Target, a DUF4145 domain-containing protein from Pseudomonadota: MDESAAKWEELLNPDIAREKLISASLYIAAFEILKDSICNRIRSFYSIGFDPTGSITDRKYTSEVLARNRSPLYASLDWLKEHEVLDSADIESFERIKAIRNNMAHNLQSLIFGESSFGHVEMFQELAALLRKIEAWWVINVKIPTNPNFDGQEIDEDGVVPGPVIMLQIMIEVATGNKEYLDRYREMCGREH

Starting design, a 63-residue minibinder: KKITVAFFFKNSFEYKIITEEELEEIKEELGDDEEDDYEVAIIYALYYQSNVGVDFDFDIFIK

Computed backbone of the complex, before any changes:
């Protein structure tokens, strides 16, 4: 009765339905960005500065990374843990992030038409924090030290905002209706003419 | 707060750093002195990425 009416009001409300779909899609996309950060930074690290044909990359990446686990994702997480990029608490955070993504993917109808709380809104913060931790590590420990133009420059590690985190922020703002990035981008392009 | 933007080209050691002075010049050209420096830095990074035409990451350094 009252519960049934509240469910129909929510189900038939296009603003609520759109918001649920957008938030779910954003979480899934954010998870893919995190996965890419975990896996592809390591692969790129093994390819830089050795053999442009890729034969050294294939052998070392395979033996030192992929051999750790049948899953490239978990092989990469193990590598990150061994190299002290991530600790055990970070691995547990990743497992919580993945569990929510999997639950949403398998139960998307329930999210949209029923239960609206899968914890994915709250988990966005853990996801962003883990992404920032991984990406900032690469900036501080690989990108900056291998770039001679940073020699003698003092970098505040707490002030590093990695590009994937910025792209995630932009994705959220645009998907929720913020037109400022588009308007400013167009304005800058027009002024350069 | 001071913001520095660096672009790191993928599979390369090339980069570009935008100084705080350059950022202030961009804000003046856009007529948006009241805009958040962080947001202006993001817009410039997207513009620069599209003009350079290479696949790269960019990172922002807040001081």
């Amino acid at each position: 009765m009252d519960e049934s009416a509240a469910k129909w009001e929510e189900l038939l409300n296009p603003d609520i339905a759109r918001e649920k779909l957008i938030s779910a899609s954003l979480y899934i996309a954010a998870f893919e960005i995190l996965k890419d950060s975990i896996c592809n930074r390591i692969r790129s690290f093994y390819s830089i500065g050795f053999d442009p044909t890729g034969s050294i990359t294939d052998r070392k990446y395979t033996s030192e990374v992929l051999a750790r686990n049948r899953s490239p994702l978990y092989a990469s997480l193990d590598w990150l843990k061994e190299h002290e990029v991530l600790d055990s608490a970070d691995i547990e955070s990743f497992e919580r992030i993945k569990a929510i993504r999997n639950n949403m993917a398998h139960n998307l109808q329930s999210l949209i038409f029923g239960e609206s709380s899968f914890g994915h809104v709250e988990m966005f913060q853990e996801l962003a924090a883990l992404l920032r931790k991984i990406e900032a590590w690469w900036v501080i420990n690989v990108k900056i030290p291998t770039n001679p133009n940073f020699d003698g420059q003092e970098i505040d590690e707490d002030g590093v905002v990695p590009g994937p985190v910025i792209m995630l922020q932009i994705m959220i703002e645009v998907a929720t209706g913020n037109k400022e990035y588009l308007d400013r981008y167009r304005e800058m392009c027009g002024r350069e003419h | 707060k001071k913001i520095t933007v660096a672009f790191f080209f993928k599979n390369s050691f090339e980069y570009k750093i935008i100084t705080e002075e350059e950022l202030e010049e961009i804000k003046e050209e856009l007529g948006d002195d009241e805009e958040d420096d962080y947001e202006v830095a993001i817009i410039y990074a997207l513009y620069y990425q599209s003009n350079v035409g290479v696949d790269f990451d960019f990172d922002i350094f807040i001081k």

The site centred on a target loop, where Gly159 and Val161, along with the nearby Gly163, formed backbone hydrogen bonds with the binder's third strand. On one side, the binder's sheet covered target Lys143, Asn147 and Phe150. On the other, its two helices met a helical target surface bearing Ile166, Tyr181, Arg184 and Met188. All structures and effects on binding were computed predictions, not measurements.

## Candidate 1: positions 29 and 61

Mutating glutamate 29 to isoleucine and phenylalanine 61 to isoleucine increased predicted affinity, and this candidate became the baseline. In the binder's first helix, Glu29 had sat near the like-charged target Glu192, whereas Ile29 lay against target Met188, plausibly trading repulsion for hydrophobic contact. On the third strand, Ile61 kept target Ile144 and Phe150 and exchanged Val139 and Val160 for Ile155. Either mutation could account for the gain.

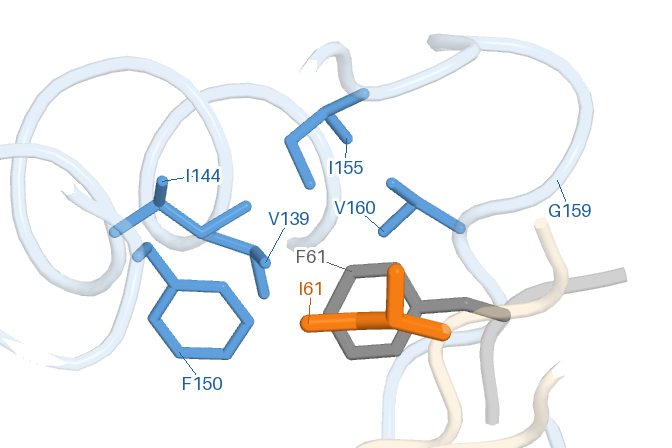
Phenylalanine 61 to isoleucine, with the old side chain gray, the new one orange, and target residues including Ile144, Phe150 and Ile155 blue. Throughout, dashed lines are the polar contacts of just the one model drawn; the text follows the consensus of the predictions, so the two can differ.

## Candidate 2: positions 15, 57 and 63

With tyrosine 15 to threonine, aspartate 57 to glutamate and lysine 63 to glutamine, the modelled interaction got stronger, and all three were kept. On the second strand, Thr15 replaced packing against target Asn147 and Asn149 with a hydrogen bond to Asn147. On the third, Asp57 had formed a salt bridge only with target Arg41 in the baseline, while the longer Glu57 also reached Lys143. This may have outweighed position 63's lost hydrogen bond to target Gln153.

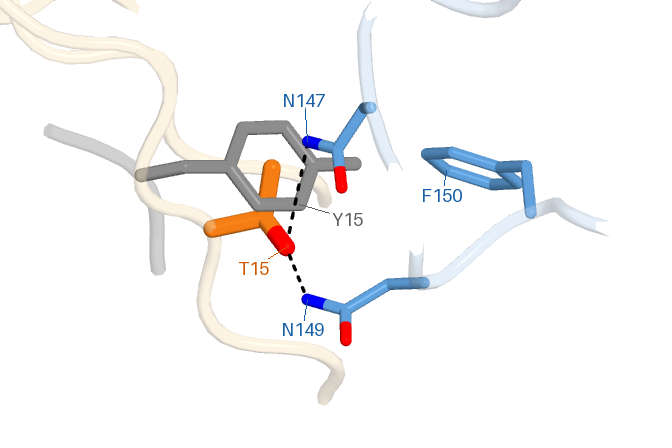
Tyrosine 15 to threonine beside target Asn147, Asn149 and Phe150.

## Candidate 3: position 35

Glutamate 35 to methionine alone outperformed the baseline in silico and was carried forward. This binder loop position gave up a salt bridge with target Arg184 and rested against that residue instead. Exposed salt bridges often contribute little, so covering the arginine's hydrocarbon stem may have been worth more.

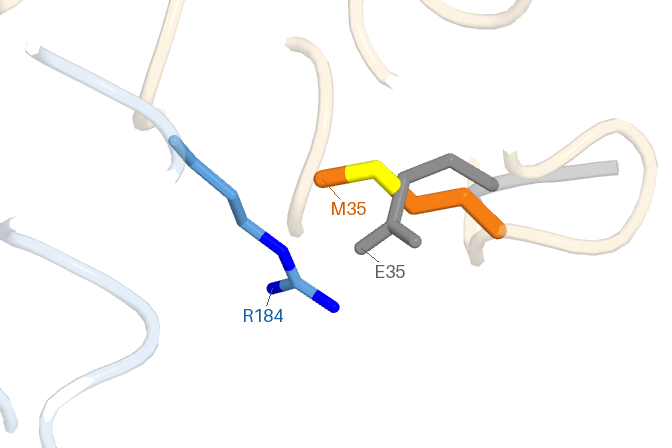
Glutamate 35 to methionine next to target Arg184.

## Candidate 4: positions 42 and 61

Predicted affinity fell sharply with isoleucine 42 to serine and isoleucine 61 to proline, and neither was kept. Binder Ile42, in the second helix, had touched target Ile166 and Tyr181, and binder Ile61 had touched target Ile144 and Phe150. The mutant could not be placed reliably. Serine offers little hydrophobic surface and proline disrupts strands, so either could have been responsible.

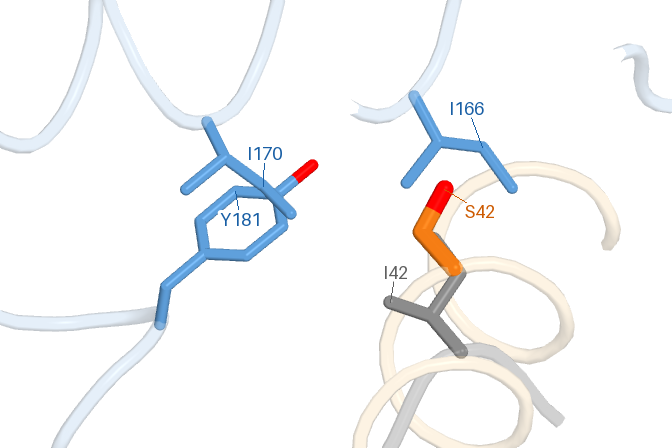
Isoleucine 42 to serine with target Ile166, Ile170 and Tyr181.

## Candidate 5: positions 35 and 47

Methionine 35 to leucine with tyrosine 47 to tryptophan scored above the baseline and replaced it. Binder Leu35 maintained the contact with target Arg184. In the second helix, the larger Trp47 retained target Met188 and Cys189 and extended to Glu192, while binder Glu39 gained a salt bridge to target Arg184. Fuller coverage of this target helix may explain the pair's gain.

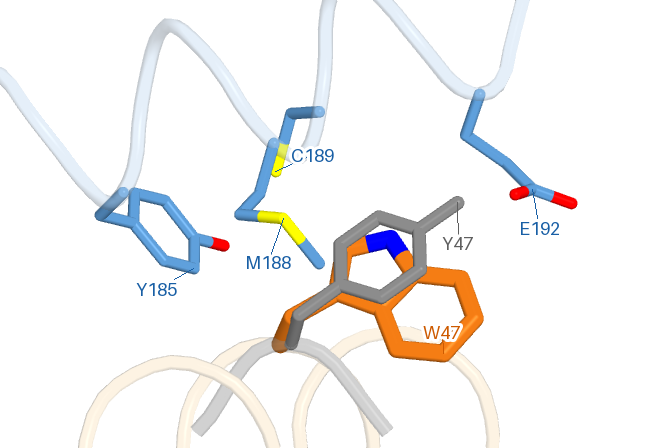
Tyrosine 47 to tryptophan among target Tyr185, Met188, Cys189 and Glu192.

## Candidate 6: positions 43, 59 and 60

Combining isoleucine 43 to glutamate, aspartate 59 to leucine and isoleucine 60 to tyrosine made the modelled interaction much weaker, so the baseline stood. In the second helix, position 43 lost its packing against target Tyr181, Arg184 and Met188. The binder shifted: its Leu59, unable to form the salt bridge to target Lys143, took over position 60's contacts with target Val161 and Ile166, and its Tyr60 moved to target Phe150 and Ile155. The strand pairing appeared to have slipped by one residue.

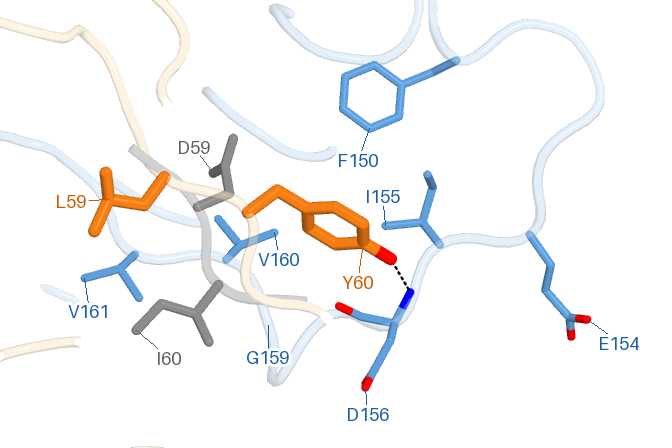
Isoleucine 60 to tyrosine and aspartate 59 to leucine near target Phe150, Ile155 and Val161, with the old binder laid onto the new pose.

## Candidate 7: positions 8 and 60

Phenylalanine 8 to tyrosine plus isoleucine 60 to valine decreased predicted affinity, and both were dropped. Tyr8, on the first strand, still lay against target Lys143, and binder Val60 kept the backbone bond to target Val161 and the contact with Ile166. These unchanged partners did not explain the decline, although elsewhere binder Leu35 lost target Arg184 and binder Ile61 lost target Ile144.

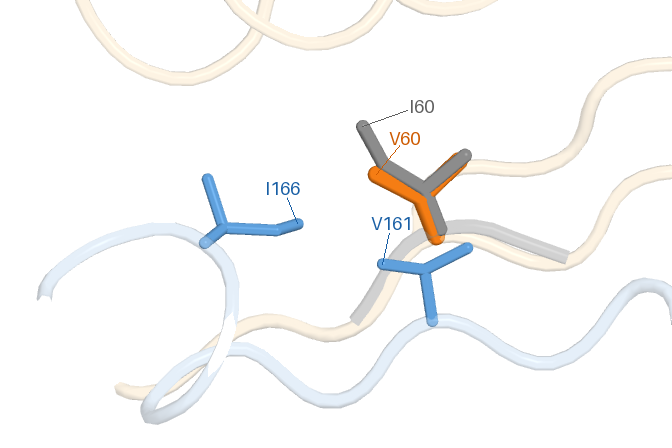
Isoleucine 60 to valine with target Val161 and Ile166.

## Candidate 8: positions 31 and 60

Glycine 31 to arginine, paired with isoleucine 60 to valine, underperformed in silico and was set aside. Binder loop position 31 made no lasting target contact in either form, and position 60 kept its partners. The valine shared with the previous candidate was a likely cause, though losing a flexible glycine could also have mattered.

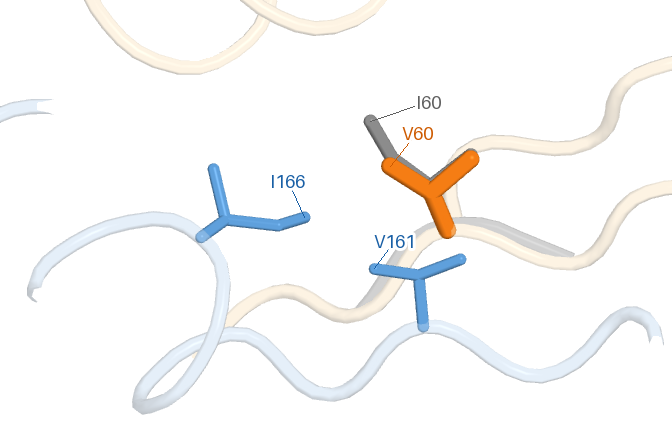
Isoleucine 60 to valine beside target Val161 and Ile166.

## Candidate 9: positions 14 and 39

The candidate carrying glutamate 14 to aspartate and glutamate 39 to tyrosine scored below the baseline and was not adopted. Glu14, on the second strand, had only grazed target Asn149. Glu39, in the second helix, had a hydrogen bond to target Tyr181 and a salt bridge to Arg184. Tyrosine leaned on both and bonded to the backbone of target Glu180, perhaps a poor exchange for those polar links.

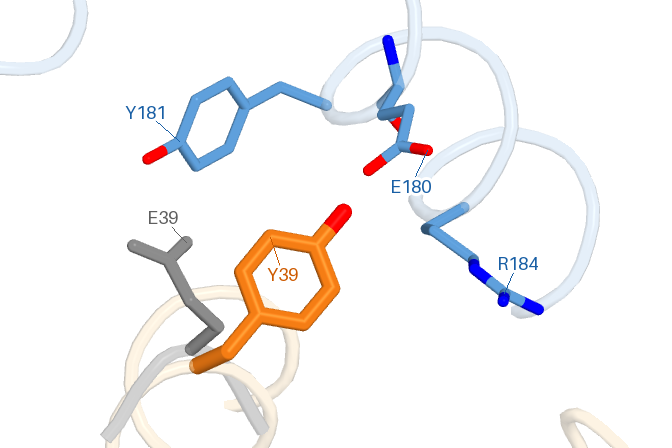
Glutamate 39 to tyrosine near target Glu180, Tyr181 and Arg184.

## Candidate 10: positions 58 and 59

Mutating phenylalanine 58 to lysine and aspartate 59 to asparagine greatly decreased predicted affinity, leaving the baseline in place. On the third strand, Phe58 had contacted target Ile166, and binder Asp59 had paired with target Lys143. No dependable binding arrangement emerged for the mutant. Putting a charge against a hydrophobic surface while removing a lysine's acidic partner probably undermined the strand's hold.

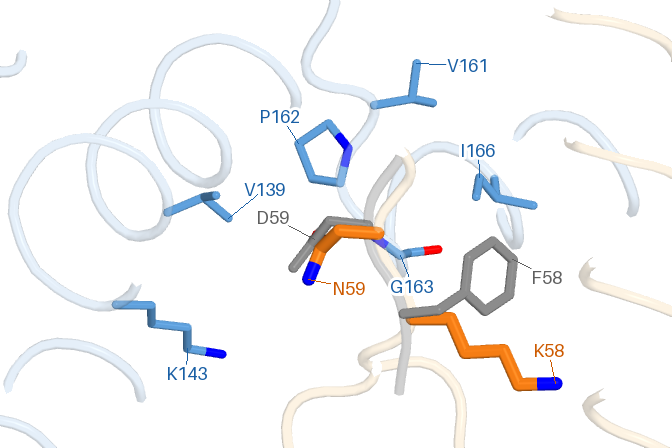
Phenylalanine 58 to lysine and aspartate 59 to asparagine with target Lys143, Pro162, Gly163 and Ile166.

## Candidate 11: positions 8 and 60

With phenylalanine 8 to isoleucine and isoleucine 60 to alanine, the modelled interaction got far weaker, and the pair was discarded. Binder position 8 moved from target Lys143 to Phe150. Binder Ala60 preserved the backbone bond to target Val161 but no longer reached Ile166. This suggested that strand pairing needed side-chain support, although the alanine was not tested alone.

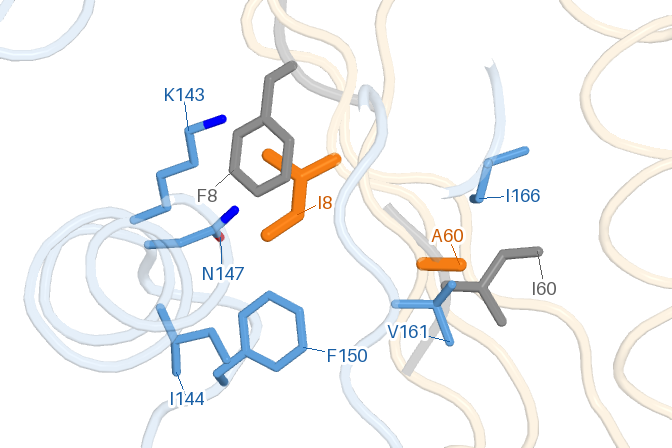
Isoleucine 60 to alanine and phenylalanine 8 to isoleucine with target Lys143, Phe150, Val161 and Ile166.

## Candidate 12: position 30

Predicted affinity fell with leucine 30 to lysine, so the leucine stayed. In the first helix, Leu30 had rested against target Arg184, whereas lysine formed a salt bridge with target Glu187 and touched Met188. Across the interface, the binder's sheet lost some contacts and gained others. The new charge pair apparently did not compensate for the lost leucine packing and this readjustment.

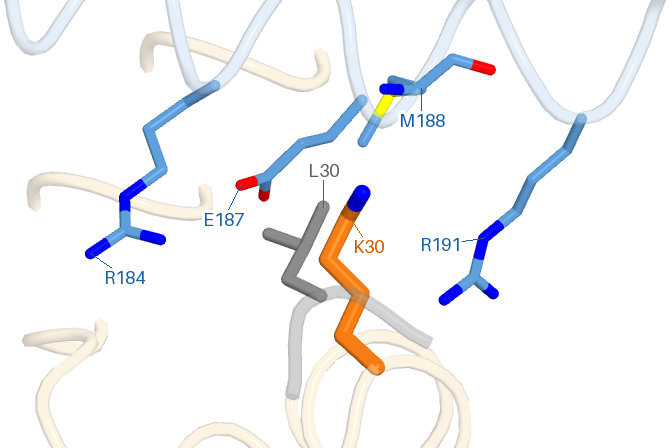
Leucine 30 to lysine among target Arg184, Glu187, Met188 and Arg191, with the old binder laid onto the new pose.

## Candidate 13: positions 6, 32 and 51

Predicted affinity rose with alanine 6 to valine, aspartate 32 to asparagine and asparagine 51 to glutamate, giving a new baseline. Position 32 in the loop and position 51 in the second helix had no consistent target contact before or after. On the first strand, Val6 met target Phe150 as alanine had, and binder Ile61 gained target Ile155 and Val160 while losing Ile144. Valine suits strands and may have filled this region better, but its contribution was not isolated.

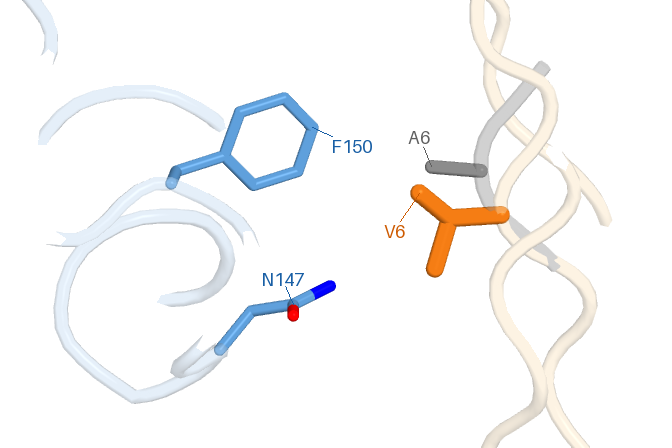
Alanine 6 to valine beside target Asn147 and Phe150.

## Candidate 14: positions 29 and 61

Isoleucine 29 to glycine together with isoleucine 61 to valine underperformed in silico, and both isoleucines were retained. Binder Ile29 had covered target Glu187, Met188 and Arg191, a surface that glycine hardly reached. Binder Val61 held target Phe150 but lost Ile155 and Val160. Reduced packing was a plausible cause at either site, and glycine may also have loosened the first helix.

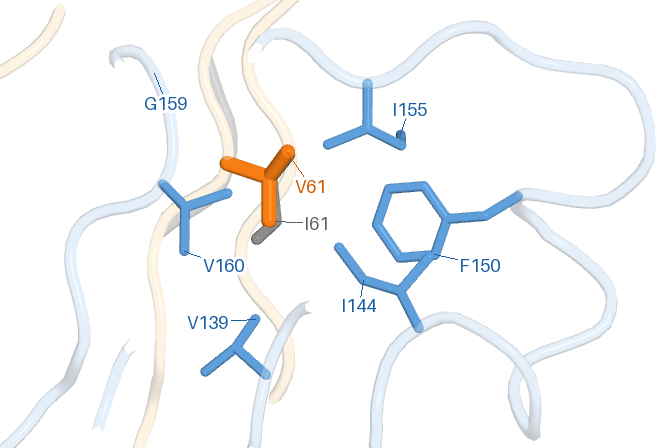
Isoleucine 61 to valine with target Phe150, Ile155 and Val160.

## Candidate 15: position 60

On its own, isoleucine 60 to valine scored far below the baseline and was rejected. The backbone bond to target Val161 and the contact with Ile166 both persisted, but the neighbouring binder Ile61 slipped from target Ile155 and Val160 toward Ile144. Isoleucine's extra carbon may have helped seat the strand, which would fit the declines in the other candidates with valine or alanine here.

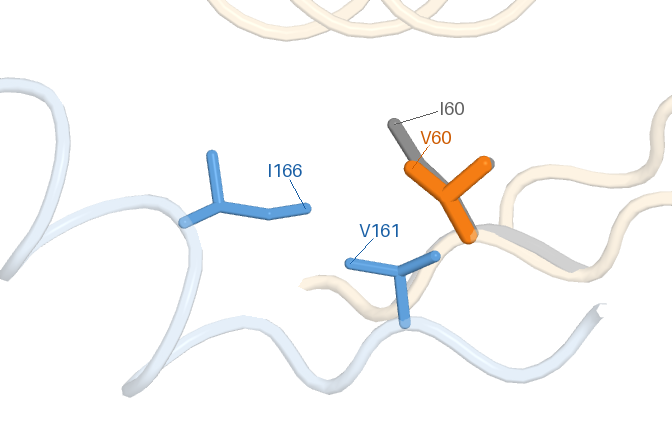
Isoleucine 60 to valine against target Val161 and Ile166.

## The final design

Candidate 13 was the best overall, with predicted affinity far above that of the starting design. It carried Val6, Thr15, Ile29, Asn32, Leu35, Trp47, Glu51, Glu57, Ile61 and Gln63.

Final sequence: KKITVVFFFKNSFETKIITEEELEEIKEILGNDELDDYEVAIIYALWYQSEVGVDFEFDIIIQ

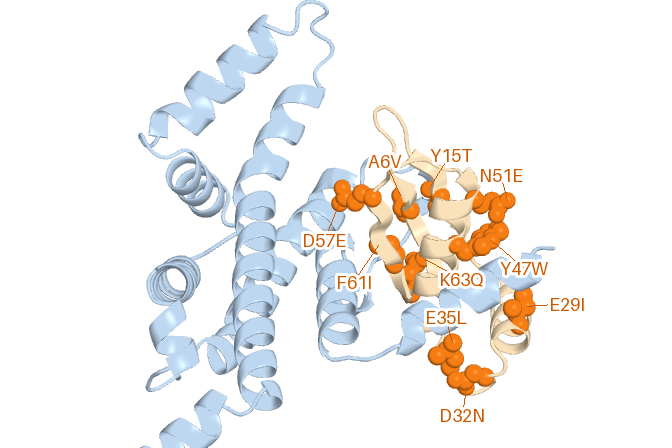
The final complex, with the target pale blue, the binder pale orange and the side chains that differ from the start as orange spheres.

## What the predictions favored

The predictions favored a third strand whose positions 58, 60 and 62 paired with the backbone of target Gly163, Val161 and Gly159. Binder Phe58, Ile60 and Ile42 covered target Ile166, with isoleucine at 60 the clearest preference. Acidic side chains at binder positions 57 and 59 matched the target's Arg41 and Lys143, and branched hydrophobic ones at 6 and 61 met target Phe150.

Along target Arg184 to Arg191, the favored binder surface was mostly hydrophobic: Ile29, Leu30, Leu35, Ile43 and Trp47, with Glu39 supplying a salt bridge. Single mutations at 30 and 35 both favored a nonpolar side chain over a charged one, even though the charge had a partner.

The predictions argued against shortening binder Ile60 or placing lysine at 30. On the less direct evidence of combined mutations, they also disfavored trimming 29, 42 or 61, placing proline at 61, adding charge at 43 or 58, and removing the acids at 39 or 59.